Client: The target is a DUF6573 family protein from Colwelliaceae. Its site is mostly helical, bordered by strands and loops.

Target sequence: MDSELIDVSETAADVGYGFNTIGAPVFLTQKLWNLCVHWEQKNTDEQGFQEQNARLWDVLFICGTSLELNLQSFFNSMSHQYSILVIPRDGTSTAPVRAQLEASGNSEQGTLEIDLIDLVPNESEAW

Starting binder: MLEKFKKEAFEIYNQNKSDPVEALKLIHERAKKEKVSAKTYQIAIYYLFEEKEIMMPAEFKKIIKQAKKDLKEEEAQ

Here is the predicted structure of the unmutated complex.
């Protein structure tokens, strides 16, 4: 009842690769969904234009691709940490921050769950 | 051929920084010319975004999805 996970398996399948190799249903925690994915017109009014489906796709594209590159590490620990740049849905942010994310395998349920670990300032460098 | 294509994608992106959407379209066309697999394409794009630390705009999603579809169809022939 208190586990408000959002099933994103269809979009994960579209991303493919690491998600297909693992083959488990994919869920996001409510915390990750609320801050990094969910987006309504009122959020655009406060923080500028974003699209919910593009935000979801970015979360999953980076996860699935980086999982494919780090499968051995994932299977050793059942954990995969990665990050994305995102404008969080917090009512005030207008520039991207770095969201530190974790995809965890749940061997009891046979699922993959992605959670938001932290939001940190974006550290950019000139190249 | 991932390393070769990755470097080419970086070069194309850097040469077209003022129009990142055009850069991505050009990267797609190069992948088709060199018969790069959809998997190699996706991994190269991942490294490009990781290295450049850019947030993916919605326009990029459409281009990337179309590129993967096109490259998969060529693989099936």
């Amino acid at each position: 009842m208190d586990s408000e996970l959002i099933d994103v398996s269809e979009t994960a399948a579209d991303v493919g690769y690491g998600f297909n190799t693992i083959g488990a249903p994919v869920f996001l925690t409510q915390k990750l969904w609320n801050l990094c994915v969910h987006w309504e017109q009122k959020n655009t009014d406060e923080q500028g234009f974003q699209e919910q489906n593009a935000r979801l796709w970015d979360v999953l594209f980076i996860c699935g691709t980086s999982l494919e590159l780090n499968l051995q590490s994932f299977f050793n620990s059942m954990s995969h940490q990665y990050s994305i740049l995102v404008i969080p849905r917090d009512g005030t942010s207008t520039a991207p921050v770095r969201a530190q994310l974790e995809a965890s395998g749940n061997s009891e349920q046979g699922t993959l769950e992605i959670d938001l670990i932290d939001l940190v300032p974006n550290e950019s460098e000139a190249w | 051929m991932l390393e070769k294509f990755k470097k080419e994608a970086f070069e194309i992106y850097n040469q077209n920084k003022s129009d990142p959407v055009e850069a991505l379209k050009l990267i797609h066309e190069r992948a088709k010319k060199e018969k790069v697999s959809a998997k190699t394409y996706q991994i190269a794009i991942y490294y490009l975004f990781e290295e450049k630390e850019i947030m993916m705009p919605a326009e990029f999603k459409k281009i990337i999805k179309q590129a993967k579809k096109d490259l998969k169809e060529e693989e099936a022939q």

How does the binder sit?

Consultant: Its third and fourth helices, and the loop between them, face the target. All structures and outcomes here are model predictions, plausible but untested by experiment. Each design mutates the binder and is compared with the current lead, initially your starting sequence.

Client: What about lysine 39 to histidine with lysine 61 to glutamate?

Consultant: Predicted binding stays about level, so neither is kept. In the third helix, His39 gives up lysine's salt bridge to the target's Glu68 but adds a hydrogen bond to its Tyr17. In the fourth, Glu61 stays against the target's Trp57 and hydrogen-bonds to it. Gains and losses may cancel.

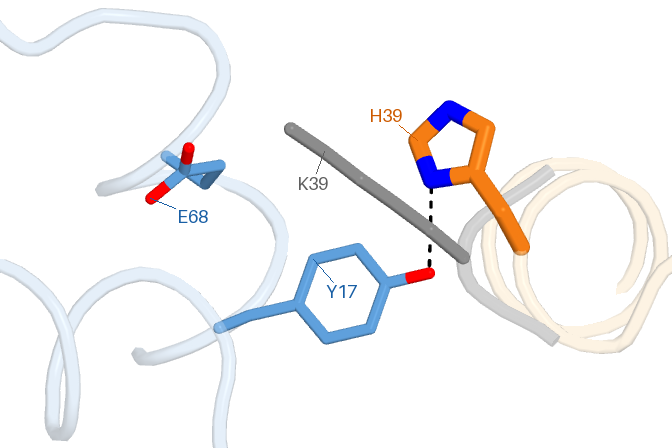
Lysine 39 to histidine near the target's Tyr17 and Glu68, with the old side chain gray, the new one orange and target residues blue. Only one of the repeated predictions is pictured each time, with dashes for its possible hydrogen bonds; only those that persist from model to model count as bonds in the text.

Client: And alanine 38 to asparagine?

Consultant: That is predicted to diminish binding. Ala38, in the third helix, only grazes the target's Tyr17, whereas asparagine rests against it and forms a hydrogen bond. However, the binder's Lys68 loses its bond to the backbone of the target's Asp14, which may outweigh the gain.

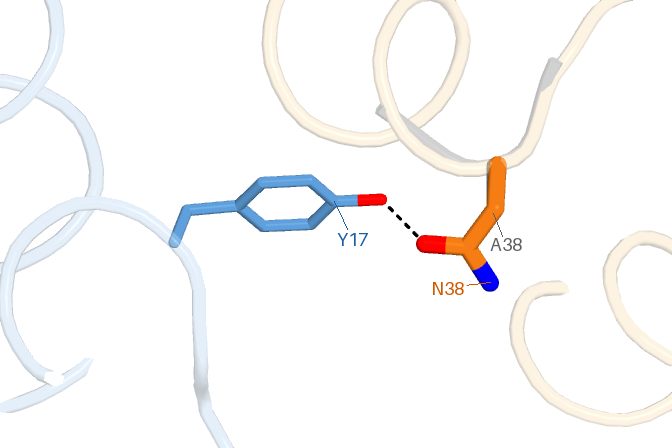
Alanine 38 to asparagine beside the target's Tyr17.

Client: How about glutamine 42 to asparagine and isoleucine 64 to valine?

Consultant: Together they are expected to diminish binding. Asn42 keeps the hydrogen bond to the target's Thr65 but no longer reaches its Val15 backbone. Val64 still meets the target's Trp57, while the binder's Lys68 loses its bonds to the Asp14 and Val15 backbone. Both side chains are shorter, so reach may matter, though their effects can't be separated.

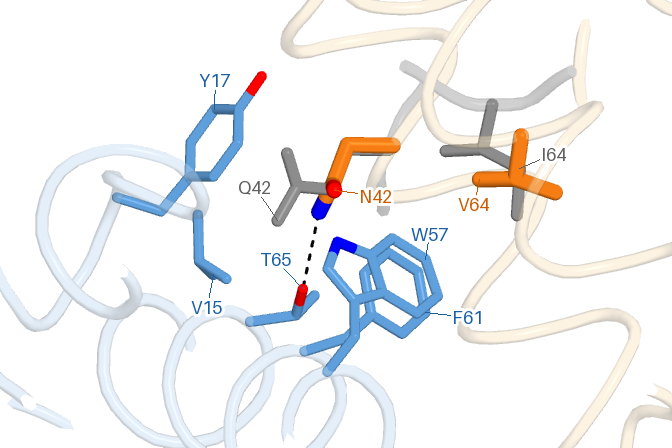
Glutamine 42 to asparagine and isoleucine 64 to valine, with the target's Val15, Tyr17, Trp57, Phe61 and Thr65.

Client: What of lysine 39 to glutamine with lysine 68 to arginine?

Consultant: Diminished binding is the prediction. Arg68 preserves the hydrogen bonds to the target's Asp14 and Val15 backbone. Neutral Gln39 stays by the target's Tyr17 but cannot form the Glu68 salt bridge, and the binder's Gln42 lets go of Val15. Either loss could contribute.

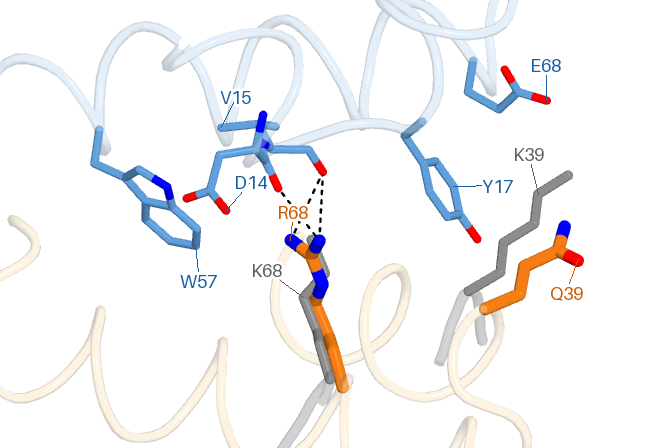
Lysine 39 to glutamine and lysine 68 to arginine, with the target's Asp14, Val15, Tyr17, Trp57 and Glu68.

Client: And lysine 68 to methionine?

Consultant: This mutation is predicted to diminish binding. Methionine lacks the amino group that lysine offers to the backbone carbonyls of the target's Asp14 and Val15, and it merely brushes them. This fourth-helix position probably needs a hydrogen-bond donor. The salt bridge from the binder's Glu53 to the target's Arg98 also disappears.

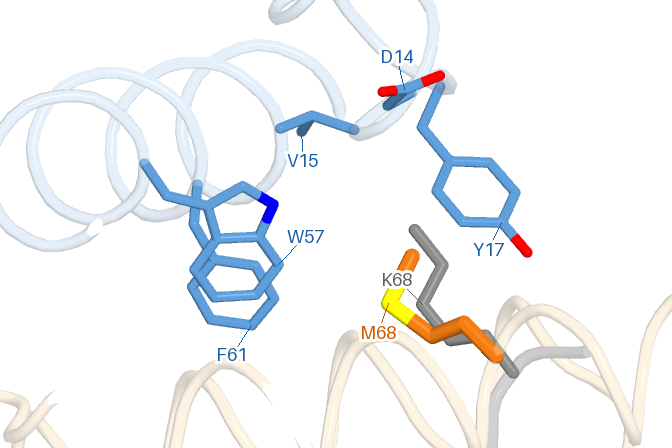
Lysine 68 to methionine near the target's Asp14, Val15, Tyr17, Trp57 and Phe61.

Client: What happens with lysine 39 to isoleucine and tyrosine 46 to threonine?

Consultant: They are predicted to diminish binding sharply, and the binder has no reliable placement. In the current lead, Tyr46 spreads from the third helix across the target's Ile62, Thr65, Ser66 and Leu69. Threonine is probably too small to cover that surface, and isoleucine cannot pair with the target's Glu68.

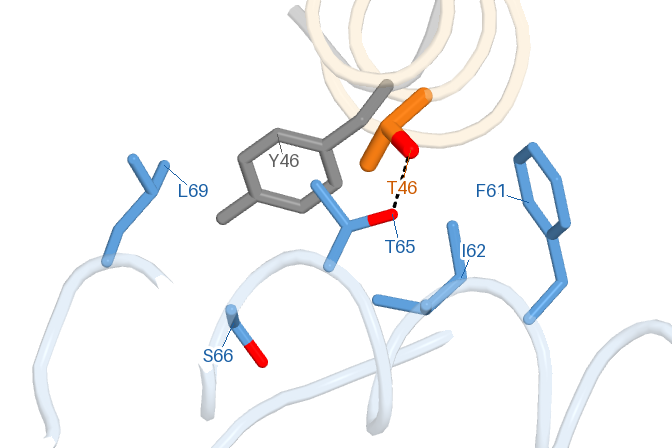
Tyrosine 46 to threonine, with the target's Phe61, Ile62, Thr65, Ser66 and Leu69.

Client: And glutamate 51 to leucine with isoleucine 54 to glutamine?

Consultant: The model predicts greatly diminished binding and leaves the binder's position uncertain. The contacts don't explain this: Glu51, in the third helix, has no lasting target partner, and Ile54, in the loop, only skims the target's Leu85. They might support the binder's own shape.

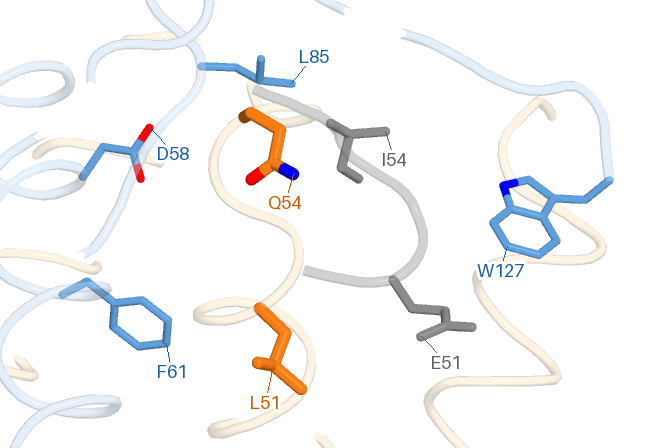
Glutamate 51 to leucine and isoleucine 54 to glutamine, overlaid on the current lead's pose with the target's Asp58, Phe61, Leu85 and Trp127.

Client: What about tyrosine 46 to tryptophan?

Consultant: On its own, it is predicted to diminish binding severely. No dependable arrangement emerges, so the new contacts are unknown. Tyrosine's fit against the target's Ile62, Thr65, Ser66 and Leu69 seems to depend on shape, and the larger double ring may not be accommodated.

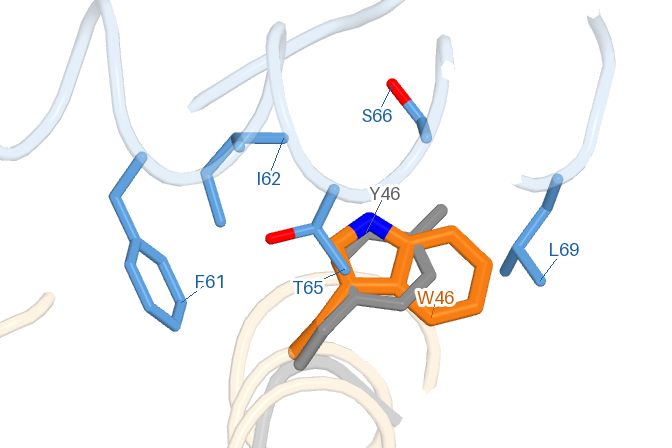
Tyrosine 46 to tryptophan, with the target's Phe61, Ile62, Thr65, Ser66 and Leu69.

Client: How do lysine 39 to leucine and methionine 55 to glutamate fare?

Consultant: Predicted binding is greatly diminished, again without a trustworthy pose. The loop's Met55 normally nestles among the target's Leu85, Val86, Ile87 and Pro96, a nonpolar patch where a charge is probably costly. Leu39 also removes the charge that pairs with the target's Glu68, so the blame can't be assigned.

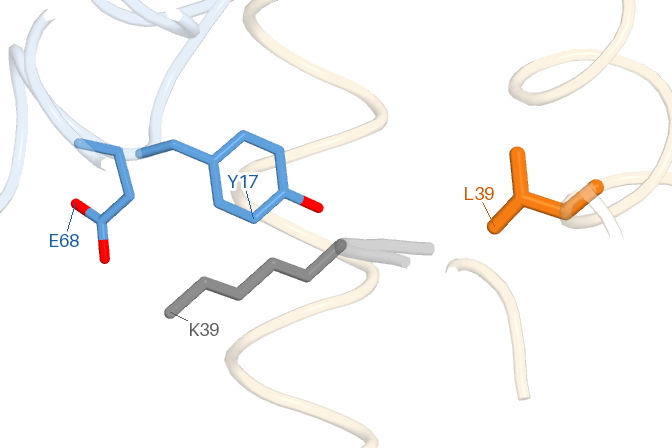
Lysine 39 to leucine, overlaid on the current lead's pose with the target's Tyr17 and Glu68.

Client: And lysine 39 to glutamate with alanine 58 to glycine?

Consultant: The pair is expected to diminish binding. Glu39 keeps its contacts with the target's Tyr17, but the salt bridge goes and a negative charge now sits near the target's Glu68. Gly58 gains a backbone hydrogen bond to the target's Glu51, which alanine hardly reaches, though glycine may loosen the fourth helix.

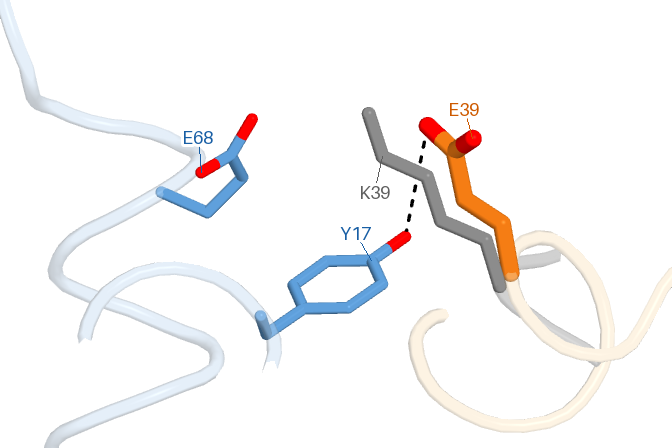
Lysine 39 to glutamate near the target's Tyr17 and Glu68.

Client: What does glutamate 50 to methionine do?

Consultant: It is predicted to boost binding, and this design becomes the current lead. Glu50, in the third helix, has no consistent target contact, while methionine settles against the target's Ile62. A flexible nonpolar chain probably suits that hydrophobic neighbor better than a carboxylate does.

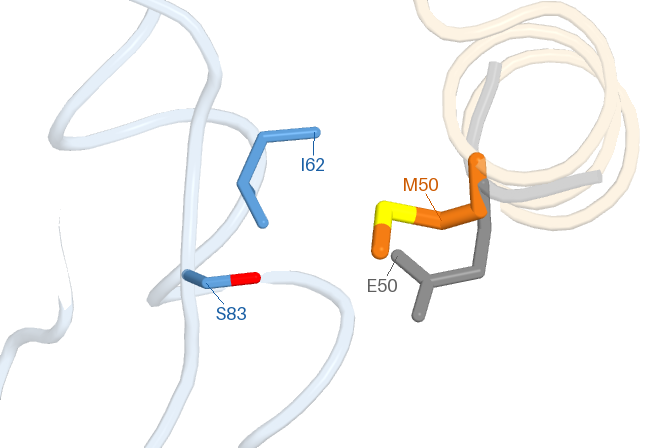
Glutamate 50 to methionine near the target's Ile62 and Ser83.

Client: And methionine 55 to valine with alanine 58 to lysine?

Consultant: Against the current lead, now carrying Met50, they are predicted to diminish binding. Lys58 gains a salt bridge to the target's Glu51, but the shorter Val55 keeps the target's Leu85 and Pro96 while losing Val86 and Ile87. The binder's Gln42, Met56 and Lys68 also lose hydrogen bonds. The new bridge apparently can't compensate.

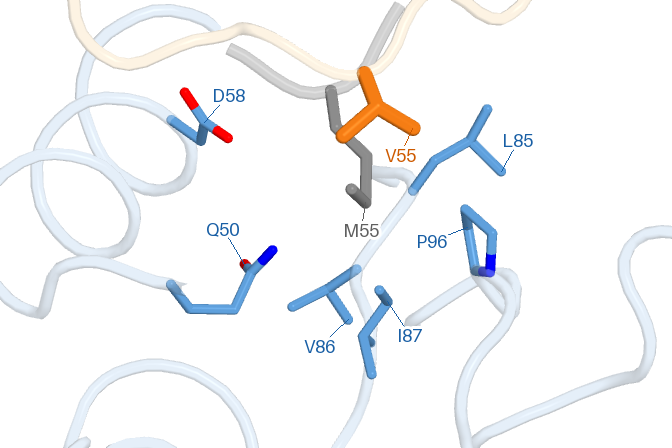
Methionine 55 to valine, with the target's Gln50, Asp58, Leu85, Val86, Ile87 and Pro96.

Client: What about isoleucine 43 to leucine and glutamate 53 to threonine?

Consultant: The prediction is steeply diminished binding. Leu43 still touches the target's Leu69, but Thr53, in the loop, loses the salt bridge to the target's Arg98 and most contact with its Leu85. The binder's Tyr47 and Phe49 also leave the target's Leu69 and Ile62, respectively. The lost charge is a plausible cause, but isn't isolated.

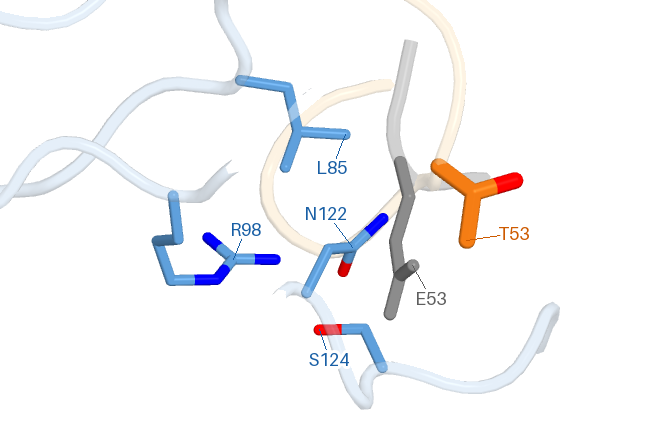
Glutamate 53 to threonine, with the target's Leu85, Arg98, Asn122 and Ser124.

Client: And methionine 55 to leucine with methionine 56 to phenylalanine?

Consultant: These are expected to diminish binding heavily. Of the target's nonpolar patch, Leu55 retains only Ile87. Met56 lies against the target's Trp57, Asp58 and Phe61, with a backbone hydrogen bond to Asp58; phenylalanine loses all that and just grazes Ala54. The loop seems to need methionine's slender, flexible shape at one or both positions.

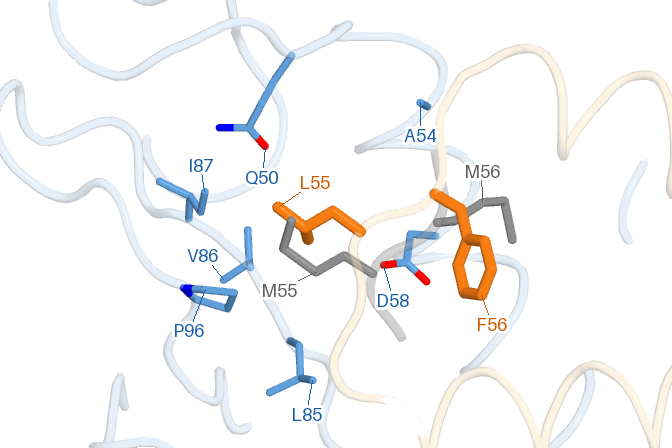
Methionine 55 to leucine and methionine 56 to phenylalanine, with the target's Gln50, Ala54, Asp58, Leu85, Val86, Ile87 and Pro96.

Client: How about lysine 39 to alanine and phenylalanine 49 to tyrosine?

Consultant: This design is predicted to diminish binding. Tyr49 stays on the target's Ile62 and adds a hydrogen bond to its Leu85 backbone. But Ala39 forfeits the salt bridge to the target's Glu68, and the binder's Ile43 and Met56 slip off the target's Leu69 and Trp57, respectively. Those losses may mask any benefit.

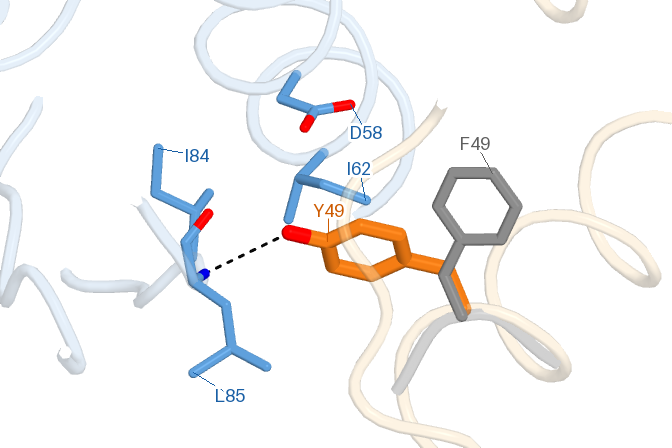
Phenylalanine 49 to tyrosine, with the target's Asp58, Ile62, Ile84 and Leu85.

Client: What of tyrosine 47 to phenylalanine with lysine 61 to methionine?

Consultant: They are predicted to boost binding substantially, and both join the current lead. Phe47 keeps tyrosine's contact with the target's Leu69 without the hydroxyl. Met61 stays on the target's Trp57 and also reaches its Asn53. Less polar side chains probably suit the leucine and the aromatic ring, though neither mutation can take sole credit.

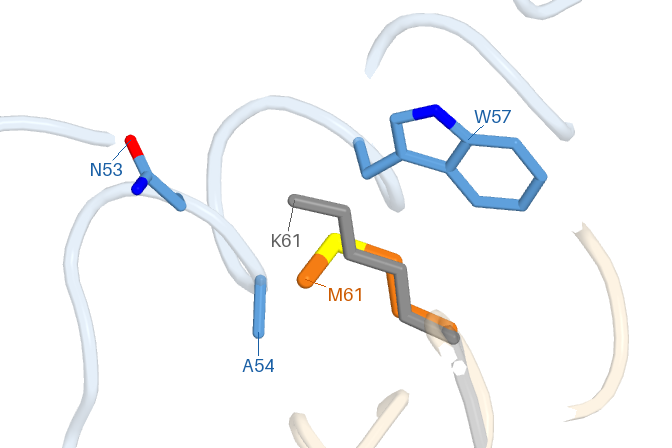
Lysine 61 to methionine near the target's Asn53, Ala54 and Trp57.

Client: And methionine 1 to aspartate with proline 57 to threonine?

Consultant: A boost in binding is predicted, so the current lead takes both. The contacts offer no explanation: position 1 has no regular target partner either way, and loop position 57 only brushes the target's Ala54 before and after.

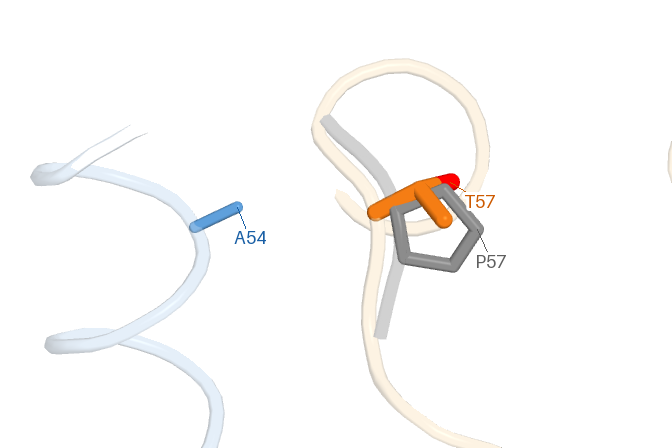
Proline 57 to threonine beside the target's Ala54.

Client: What about isoleucine 43 to tyrosine and lysine 65 to tyrosine?

Consultant: They are expected to diminish binding and are not kept. Tyr43 extends beyond the target's Leu69 to Thr65 and Glu68. Tyr65 stays against the target's Trp57, but lysine's salt bridge to its Asp14 becomes simple contact. The added surface may not repay the lost charge pairing.

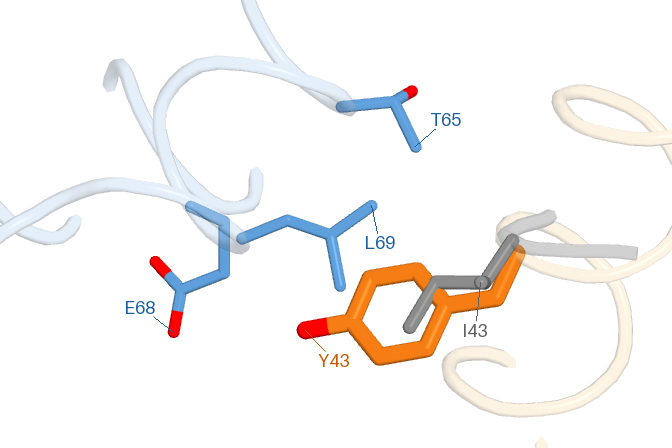
Isoleucine 43 to tyrosine, with the target's Thr65, Glu68 and Leu69.

Client: Which design comes out best overall?

Consultant: The one carrying Asp1, Phe47, Met50, Thr57 and Met61. It is predicted to boost binding greatly over the start, with a confidently modelled interface.

Final binder: DLEKFKKEAFEIYNQNKSDPVEALKLIHERAKKEKVSAKTYQIAIYFLFMEKEIMMTAEFMKIIKQAKKDLKEEEAQ

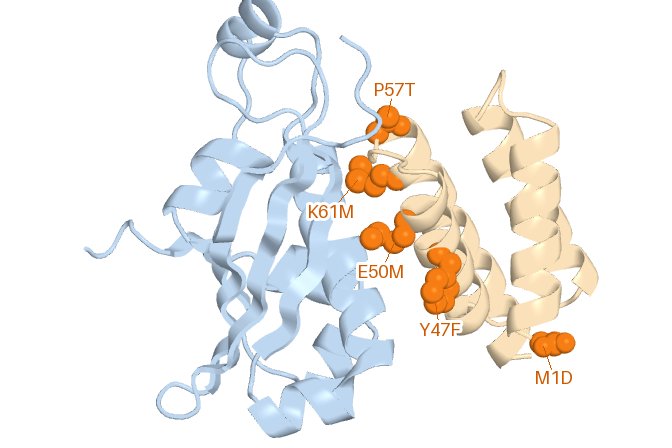
The whole final complex, with the target pale blue, the binder pale orange and side chains that differ from the start as orange spheres.

Client: So what does this target want from a binder?

Consultant: The predictions favor a closely fitted, largely nonpolar center. The binder's Tyr46 covers the target's Ile62 to Leu69 stretch, with Met50 on Ile62 and Ile43 and Phe47 on Leu69. The binder's Met55 fills the Leu85 to Ile87 and Pro96 patch, while its Met56, Met61 and Ile64 gather around the target's Trp57, and its Ile45 meets Phe61.

Around that center, they favor long polar side chains: the binder's Gln42 and Lys68 donating hydrogen bonds to the target's backbone, and its Lys39, Glu53 and Lys65 pairing with the target's Glu68, Arg98 and Asp14. The Lys39 bridge may be replaceable, since the histidine design holds level.

They disfavor tryptophan at binder position 46, methionine at 68 and asparagine at 38. With less certainty, because those mutations come in pairs, they argue against shrinking Tyr46 or Gln42, replacing the loop methionines, changing Glu51 and Ile54 together, or trading an established salt bridge for extra surface.